The starting design is a 126-residue nanobody that sits against a DUF1652 domain-containing protein from Pseudomonas, mainly through its third binding loop, CDR3. All structures and outcomes here are computed from models of the complex, not measured.

Target: MNMKQIAGLFEDFIPSYECHASPGAQGSITLQFDSRVTSDAHFTIQGITPERLANEQRILEISQTLQDEFALVRAGLHRKPHV

Starting nanobody: EVQLLESGGGLVQAGDSLRLSCAASGRILSTNPMGWFRQAPGKEREFVAAINLDGSSTYYADSVKGRFTISRDNAKNTVYLQMNSLKPEDTAIYYCAALPFFSSNVSYSERFADYWGQGTQVTVSS

Here is the predicted structure of the unmutated complex.
């Protein structure tokens, strides 16, 4: 599965974010997520093994974890003062 | 087949330093970002520090930033946590964890880790 196919599946599973996939360190994959809804929600995810992104089911599993984390970080940003 | 084993915990005084080690079996360290978490009595396990699989990037919880340093030696399959200026609030069981990815802008909830070590106790007296 190539980088465009991987990014496309993440966008299918997390439609509120644009996704860009690129090669990372030691054969890992880097994902960049940018919110389509808010201009200040950006996430860089590094160090993902290619095996974890080998098929649609594997990508679905990690996308659920990422959605949970994106929601937690956004909740923390709303609670923290701008300092 | 995958095992993480922490060591180096103990009883120390406030202001002291302590170095934790995490030995990994198999290929975990060469293929995973790694992290440290801790659990104080009566509390949920919380994130402390993370390091990318090649050691090039690190990330710390605000409560330990500037005092703790995570590092890794992939040739020895070992991750370290150097803890300086220890406070009574740092008293906890410290867990090594294998992570599915590294990021500097996620919360790292305890459901995050693929594998956990058994933990090592750190007690900081006032």
């Amino acid at each position: 599965m190539n980088m465009k196919q991987i990014a496309g599946l993440f966008e299918d599973f997390i439609p509120s974010y644009e996704c860009h996939a690129s090669p990372g360190a030691q054969g890992s994959i880097t994902l960049q997520f940018d919110s389509r809804v808010t201009s200040d929600a950006h996430f860089t995810i590094q160090g993902i093994t290619p095996e974890r992104l080998a098929n649609e089911q594997r990508i679905l599993e990690i996308s659920q974890t990422l959605q949970d984390e994106f929601a937690l970080v956004r909740a923390g940003l709303h609670r923290k003062p701008h300092v | 087949e995958v095992q993480l084993l922490e060591s180096g915990g103990g009883l120390v005084q406030a202001g002291d330093s302590l170095r934790l080690s995490c030995a990994a079996s198999g290929r975990i360290l060469s293929t995973n970002p790694m992290g440290w978490f801790r659990q104080a009595p009566g509390k949920e396990r919380e994130f402390v520090a993370a390091i990318n699989l090649d050691g090039s990037s690190t990330y710390y919880a605000d409560s330990v930033k500037g005092r703790f340093t995570i590092s890794r030696d992939n040739a020895k399959n070992t991750v370290y946590l150097q803890m300086n200026s220890l406070k009574p609030e740092d008293t906890a069981i410290y867990y090594c964890a294998a992570l599915p990815f590294f990021s500097s802008n996620v919360s790292y909830s305890e459901r995050f880790a693929d594998y956990w070590g058994q933990g090592t106790q750190v007690t900081v007296s006032s």

Numbering runs sequentially along each chain, without an antibody scheme. In CDR3, Phe101 rests among the target's hydrophobic Ile45, Ile48, Ile62 and Leu66, while the binder's Phe102, Ser103 and Asn105 hydrogen-bond to the backbone of a target strand. The loop then meets a target helix around Thr65, Asp68 and Glu69, and binder Asp114 forms a salt bridge with target Arg52. CDR1 and CDR2 add contacts around target Ala25, Gln26 and Gly47.

Each step mutates the best design so far, and only improvements carry forward.

## Step 1: An aromatic in CDR1

How would Asn32 to Tyr change the interaction with the target?

Prediction: It would weaken it. Neither side chain makes a steady contact with the target, so the contacts don't explain the decline. Asn32 stays.

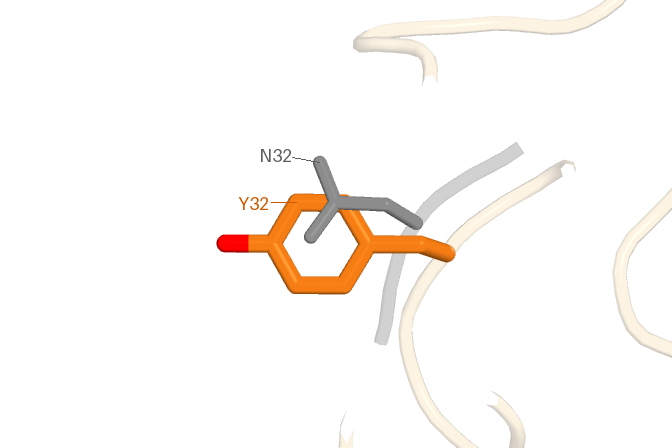
Asn32 to Tyr, with the old side chain gray and the new one orange; target residues, blue in other close-ups, are too distant to appear. Throughout, dashed lines are the polar contacts of just the one model drawn; the text counts only contacts that most of the models share.

## Step 2: A charge beside the strand

What's the binding verdict on Asn105 to Asp?

Prediction: Favorable, with stronger binding. Both residues lie against target Phe43, but the hydrogen bond moves from the backbone of target His42 to that of Thr44. Binder Ser103 also gains contact with target Ile45, while binder Leu53 leaves target Gln26. A carboxylate is a good acceptor for backbone NH groups, which may suit this strand. Asp105 carries forward.

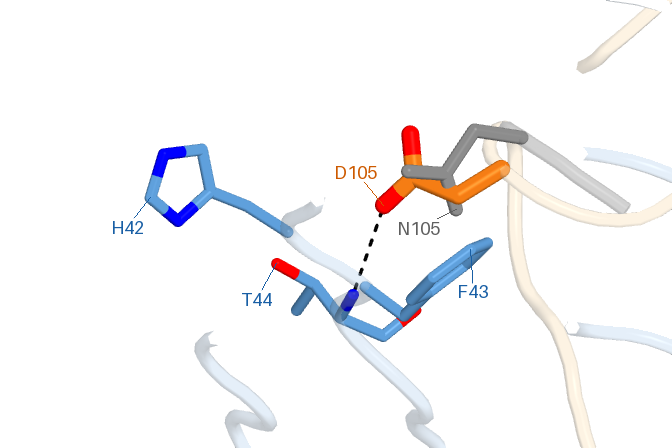
Asn105 to Asp beside target His42, Phe43 and Thr44.

## Step 3: Two rings become aliphatic

How should Phe101 to Ile plus Phe112 to Leu rank against the best design so far?

Prediction: Far below it. The original rings cover separate patches: Phe101 meets target Ile45, Ile48 and Leu66, and Phe112 meets target Thr65 and Glu69. The variant cannot be placed reliably on the target, and neither mutation can be blamed individually.

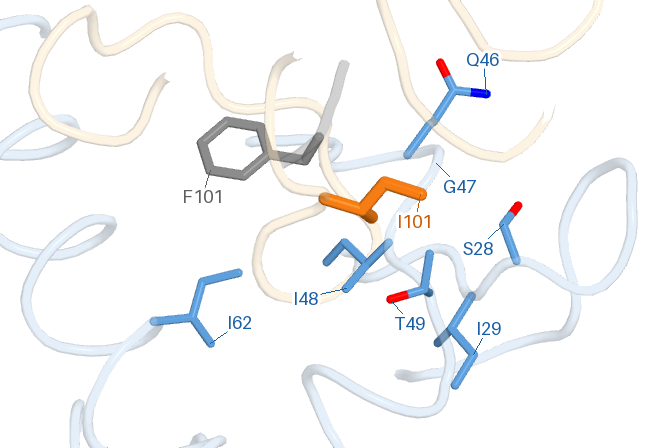
Phe101 to Ile, overlaid on the earlier pose near target Ile29, Ile48 and Ile62.

## Step 4: Changes in two loops

What would Asn32 to Tyr together with Pro100 to Leu do to the interaction?

Prediction: They would strengthen it. Tyr32 now leans on target Arg52, which Pro100 previously contacted, while Leu100 only grazes target Gly47, Ile48 and Arg52. Binder Ser30 gains a backbone hydrogen bond to target Gln26, and binder Leu53 shifts from target Gly47 to Gln26 and Ser28.

Tyrosine alone is unfavorable in step 1, so replacing the proline may let it reach the target, though leucine's own contribution is unknown. Both mutations carry forward.

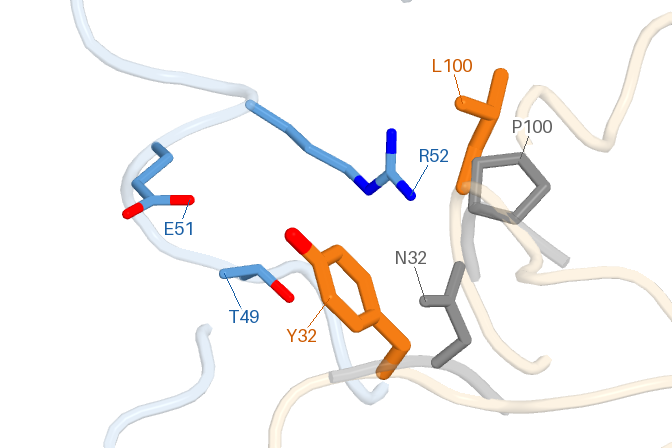
Asn32 to Tyr and Pro100 to Leu near target Thr49, Glu51 and Arg52.

## Step 5: An amide at 101

What's the verdict on Phe101 to Gln?

Prediction: Unfavorable, with much weaker binding. The ring's contacts with target Ile45 and Leu66 give way to a complex with no dependable arrangement. A polar amide probably finds few hydrogen-bond partners in this oily patch.

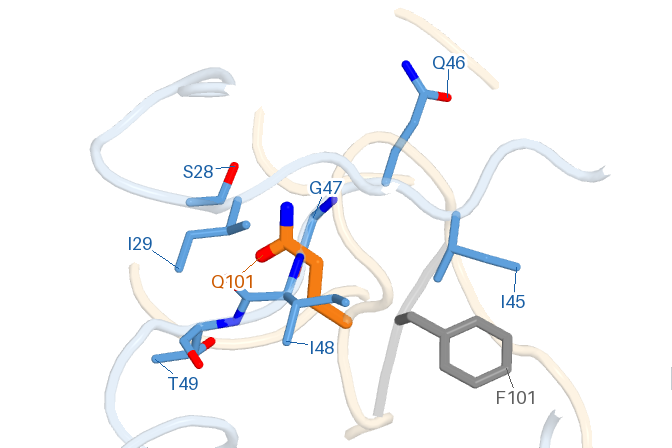
Phe101 to Gln, overlaid on the earlier pose near target Ile45, Gln46 and Ile48.

## Step 6: An extra methyl at 103

Where does Ser103 to Thr rank against the best design so far?

Prediction: Far below it. Threonine keeps serine's hydrogen bond to the target's Thr44 backbone and its contact with Ile45. Elsewhere, despite some new packing, binder Ser30, Tyr59 and Ser107 lose hydrogen bonds to target Gln26, Arg79 and Glu69, respectively. The extra methyl may nudge the whole binder out of position.

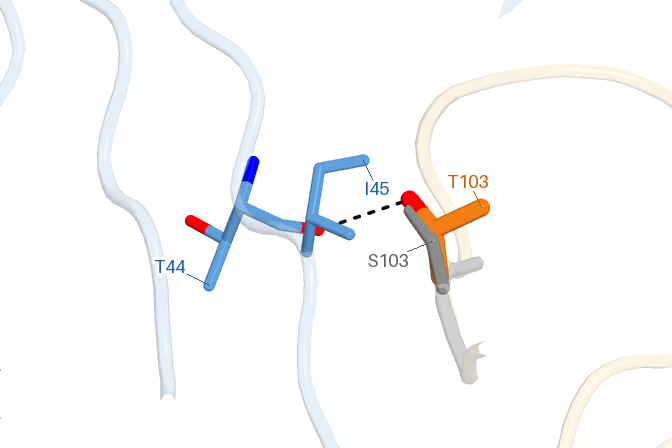
Ser103 to Thr beside target Thr44 and Ile45.

## Step 7: A hydroxyl at 112

How would Phe112 to Tyr change the interaction?

Prediction: It would weaken it. The ring stays against target Thr65 but trades packing on target Glu69 for a hydrogen bond to it. Binder Arg111 loses its salt bridge to that glutamate, and binder Ser30 its bond to target Gln26. The hydroxyl may be displacing a more valuable partner.

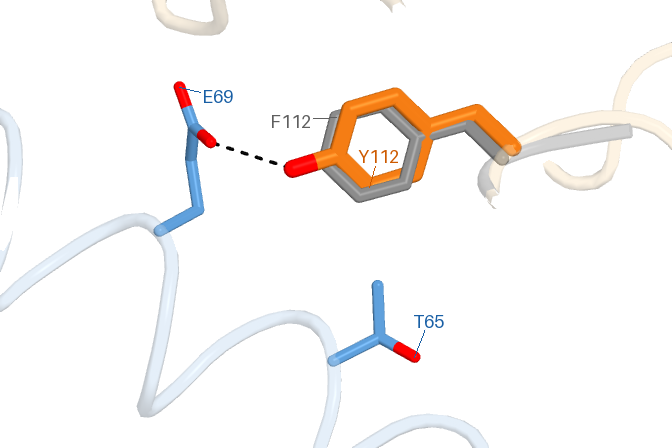
Phe112 to Tyr beside target Thr65 and Glu69.

## Step 8: Positions 32 and 101

What's the binding verdict on Tyr32 to Asn with Phe101 to Ile?

Prediction: Strongly unfavorable. Asn32 only brushes target Arg52, where tyrosine rests against it. Ile101 touches target Ile45 and Ile48 but misses Leu66, which the ring reaches. A new salt bridge from binder Asp105 to target Lys80 does not make up the difference. Either shorter side chain could be responsible.

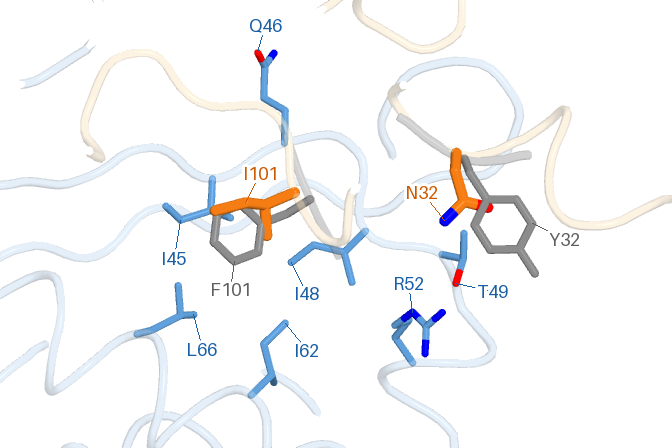
Tyr32 to Asn and Phe101 to Ile with target Ile45, Ile48, Arg52 and Leu66.

## Step 9: Positions 101 and 112

How should Phe101 to Leu plus Phe112 to Asn be ranked?

Prediction: Far below the best design so far. Without the rings that meet target Ile45 and Leu66 on one side and Thr65 and Glu69 on the other, the model finds no convincing fit. This pair alone cannot show which loss matters more.

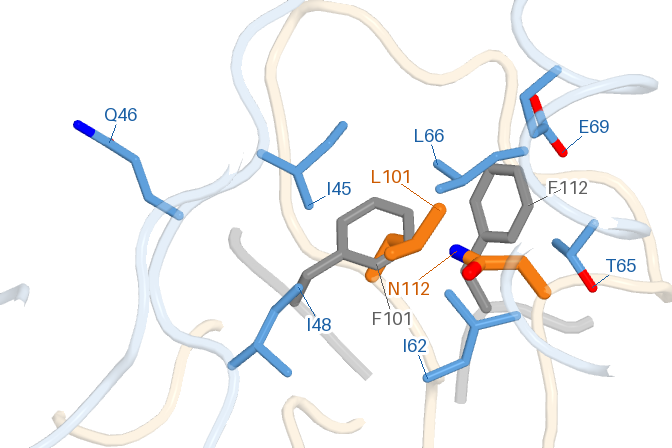
Phe101 to Leu and Phe112 to Asn with target Ile45, Thr65, Leu66 and Glu69.

## Step 10: An amide at 103

What would Ser103 to Asn do to the interaction?

Prediction: It would weaken it greatly. Serine bonds to the target's Thr44 backbone and nestles against Ile45, whereas the variant's placement is uncertain. Both threonine and asparagine can hydrogen-bond, so their results suggest that small size matters here too.

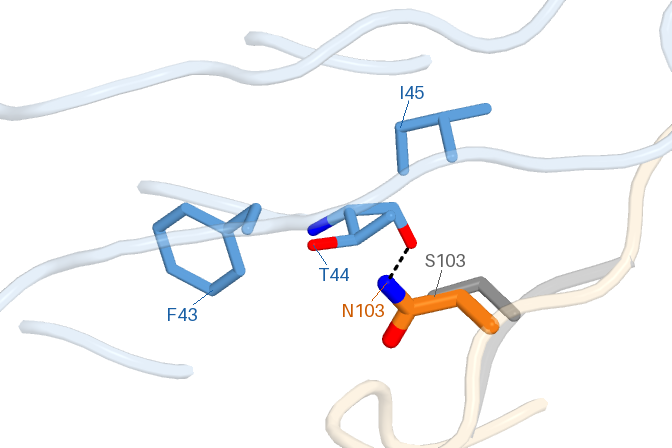
Ser103 to Asn beside target Phe43, Thr44 and Ile45.

## Step 11: Leucine at 101

What's the verdict on Phe101 to Leu by itself?

Prediction: Indifferent, with no real change in binding. Leucine keeps contact with target Ile45 but not Leu66, and binder Leu53 picks up target Gly47. The patch seems to need a hydrophobic side chain, not necessarily a ring. That points to Asn112, alone or in combination, as the problem in step 9. Phe101 stays.

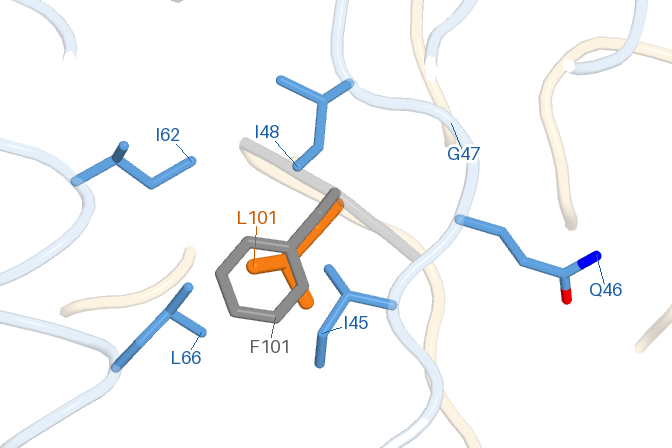
Phe101 to Leu among target Ile45, Ile48, Ile62 and Leu66.

## Step 12: Alanine at 114

Where does Asp114 to Ala rank?

Prediction: About level with the best design so far. The salt bridge to target Arg52 shrinks to a glancing contact, and binder Ser30 and Leu53 lose contacts around target Gln26 and Ser28. The bridge may contribute little because water competes for both charges. Asp114 stays.

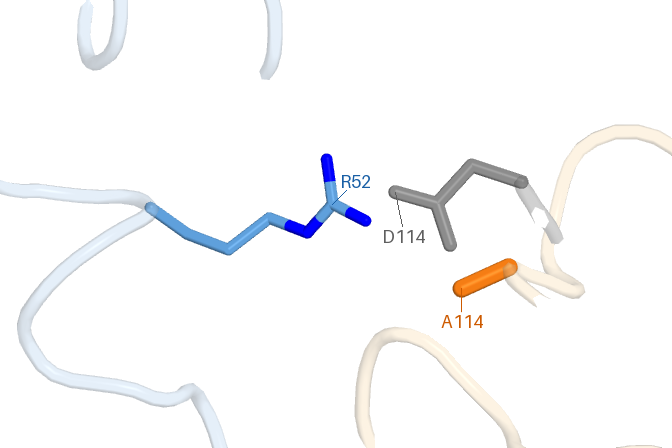
Asp114 to Ala beside target Arg52.

## Step 13: Positions 54 and 106

How would Asp54 to Ser with Val106 to His change the interaction?

Prediction: They would weaken it sharply. Beforehand, Asp54 lies against target Ala25 and Gln26, and Val106 against target Glu69. Afterward, no trustworthy complex emerges. Histidine may be too bulky for valine's space, but the two effects cannot be separated.

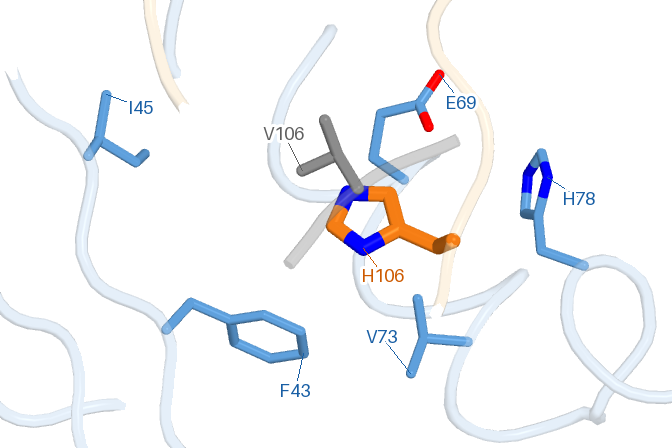
Val106 to His near target Phe43, Glu69, Val73 and His78.

## Step 14: Threonine at 111

What's the binding verdict on Arg111 to Thr?

Prediction: Unfavorable, with weaker binding. Arginine lies along target Thr65 and forms salt bridges with Asp68 and Glu69 on the same helix. Threonine makes no lasting contact, probably lacking both the reach and the charge for this acidic surface.

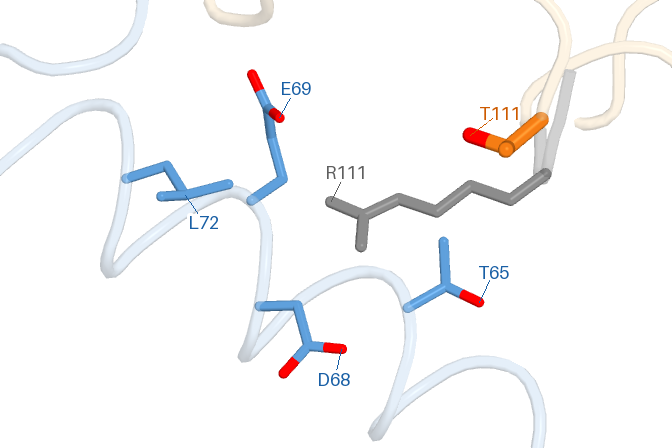
Arg111 to Thr near target Thr65, Asp68 and Glu69.

## Step 15: Proline in CDR1

How should Ser30 to Pro rank against the best design so far?

Prediction: Above it. Serine's backbone hydrogen bond to target Gln26 disappears, and proline has no steady contact of its own. However, binder Tyr32 gains a hydrogen bond to target Glu51. Proline restricts the backbone and may hold CDR1 in a shape that presents the tyrosine better. Pro30 carries forward.

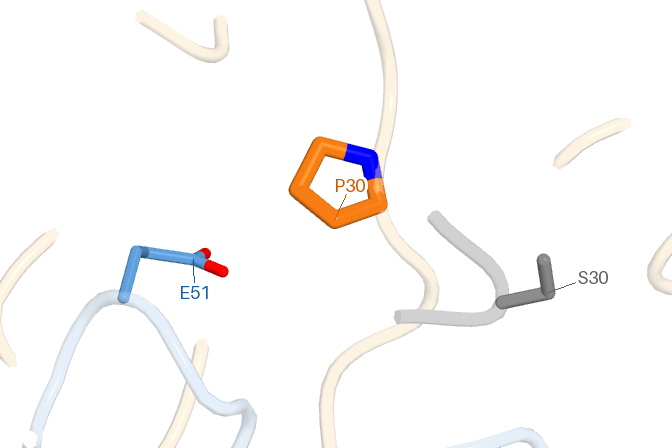
Ser30 to Pro with target Glu51, the earlier binder overlaid on the new pose.

## Step 16: A charge at 107

What would Ser107 to Asp do to the interaction?

Prediction: It likely wouldn't change it. Aspartate preserves serine's contacts with target Glu69, His78 and Arg79. It adds a salt bridge to that arginine but also brings negative charge close to the glutamate, so attraction and repulsion may cancel. Ser107 stays.

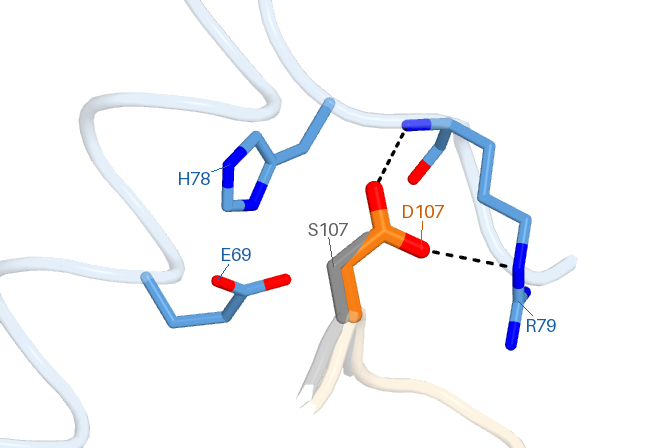
Ser107 to Asp among target Glu69, His78 and Arg79.

## Step 17: Positions 32 and 106

What's the verdict on Tyr32 to Asn with Val106 to Gly?

Prediction: Unfavorable, with much weaker binding. Asn32 loses tyrosine's packing against target Thr49 and Arg52 and its hydrogen bond to Glu51. Gly106 scarcely reaches target Glu69, where valine sits, and may also loosen CDR3. Both mutations remove contacts, so the blame cannot be assigned to just one.

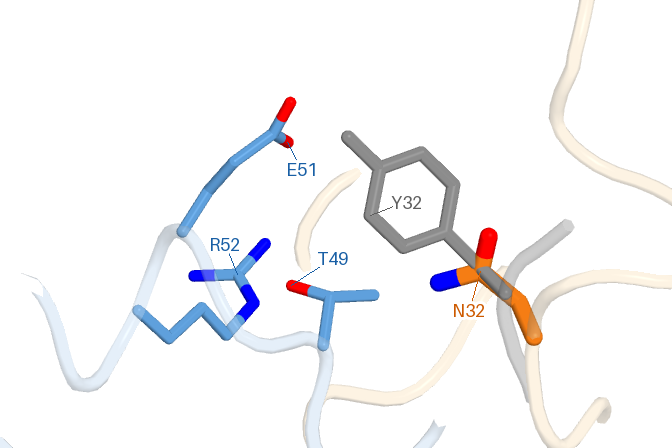
Tyr32 to Asn near target Thr49, Glu51 and Arg52.

## Step 18: Positions 32 and 100

Where does Tyr32 to Gly plus Leu100 to Met rank?

Prediction: Far below the best design so far. Both original side chains press against target Arg52, and the variant has no well-defined binding position. Glycine cannot replace tyrosine's ring or hydroxyl, a plausible cause, although methionine may contribute too.

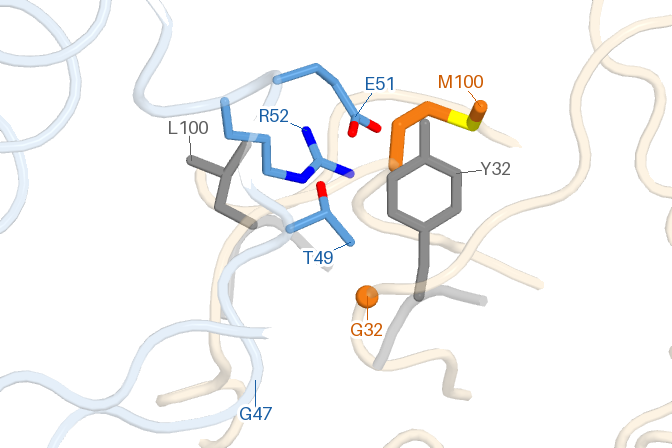
Tyr32 to Gly and Leu100 to Met, overlaid on the earlier pose near target Thr49, Glu51 and Arg52.

## What this target wants

The best design overall carries Ser30 to Pro, Asn32 to Tyr, Pro100 to Leu and Asn105 to Asp. It is predicted to bind far better than the start, with a confidently modelled interface.

Final nanobody: EVQLLESGGGLVQAGDSLRLSCAASGRILPTYPMGWFRQAPGKEREFVAAINLDGSSTYYADSVKGRFTISRDNAKNTVYLQMNSLKPEDTAIYYCAALLFFSSDVSYSERFADYWGQGTQVTVSS

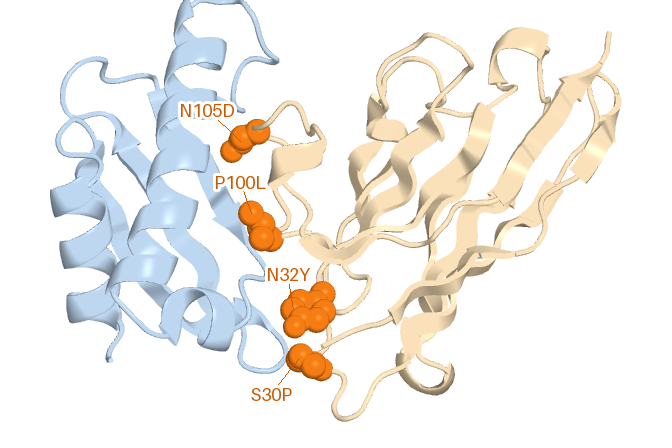
The final complex, with the target pale blue, the binder pale orange and the side chains that differ from the start as orange spheres.

The predictions favor a CDR3 that fits closely along the target's strand. Binder Phe102 pairs backbone to backbone with target Gln46, while a small serine at 103 and an aspartate at 105 bond to the backbone of target Thr44. Binder position 101 calls for a hydrophobic side chain, Phe or Leu, against target Ile45. Facing the target's acidic helix, the preferred binder residues are a long, positive Arg111 and a nonpolar Phe112.

In CDR1, the models favor Pro30 and, alongside Leu100, a Tyr32 that reaches target Thr49, Glu51 and Arg52. Binder Tyr32 and Val106 both look worth keeping, though their removal is only examined in paired mutations.

The predictions argue against enlarging binder Ser103, putting a polar amide at 101, adding a hydroxyl at 112 or making 111 short and neutral. Salt bridges depend on their setting: removing the one at binder position 114 or adding one at 107 leaves predicted binding about the same.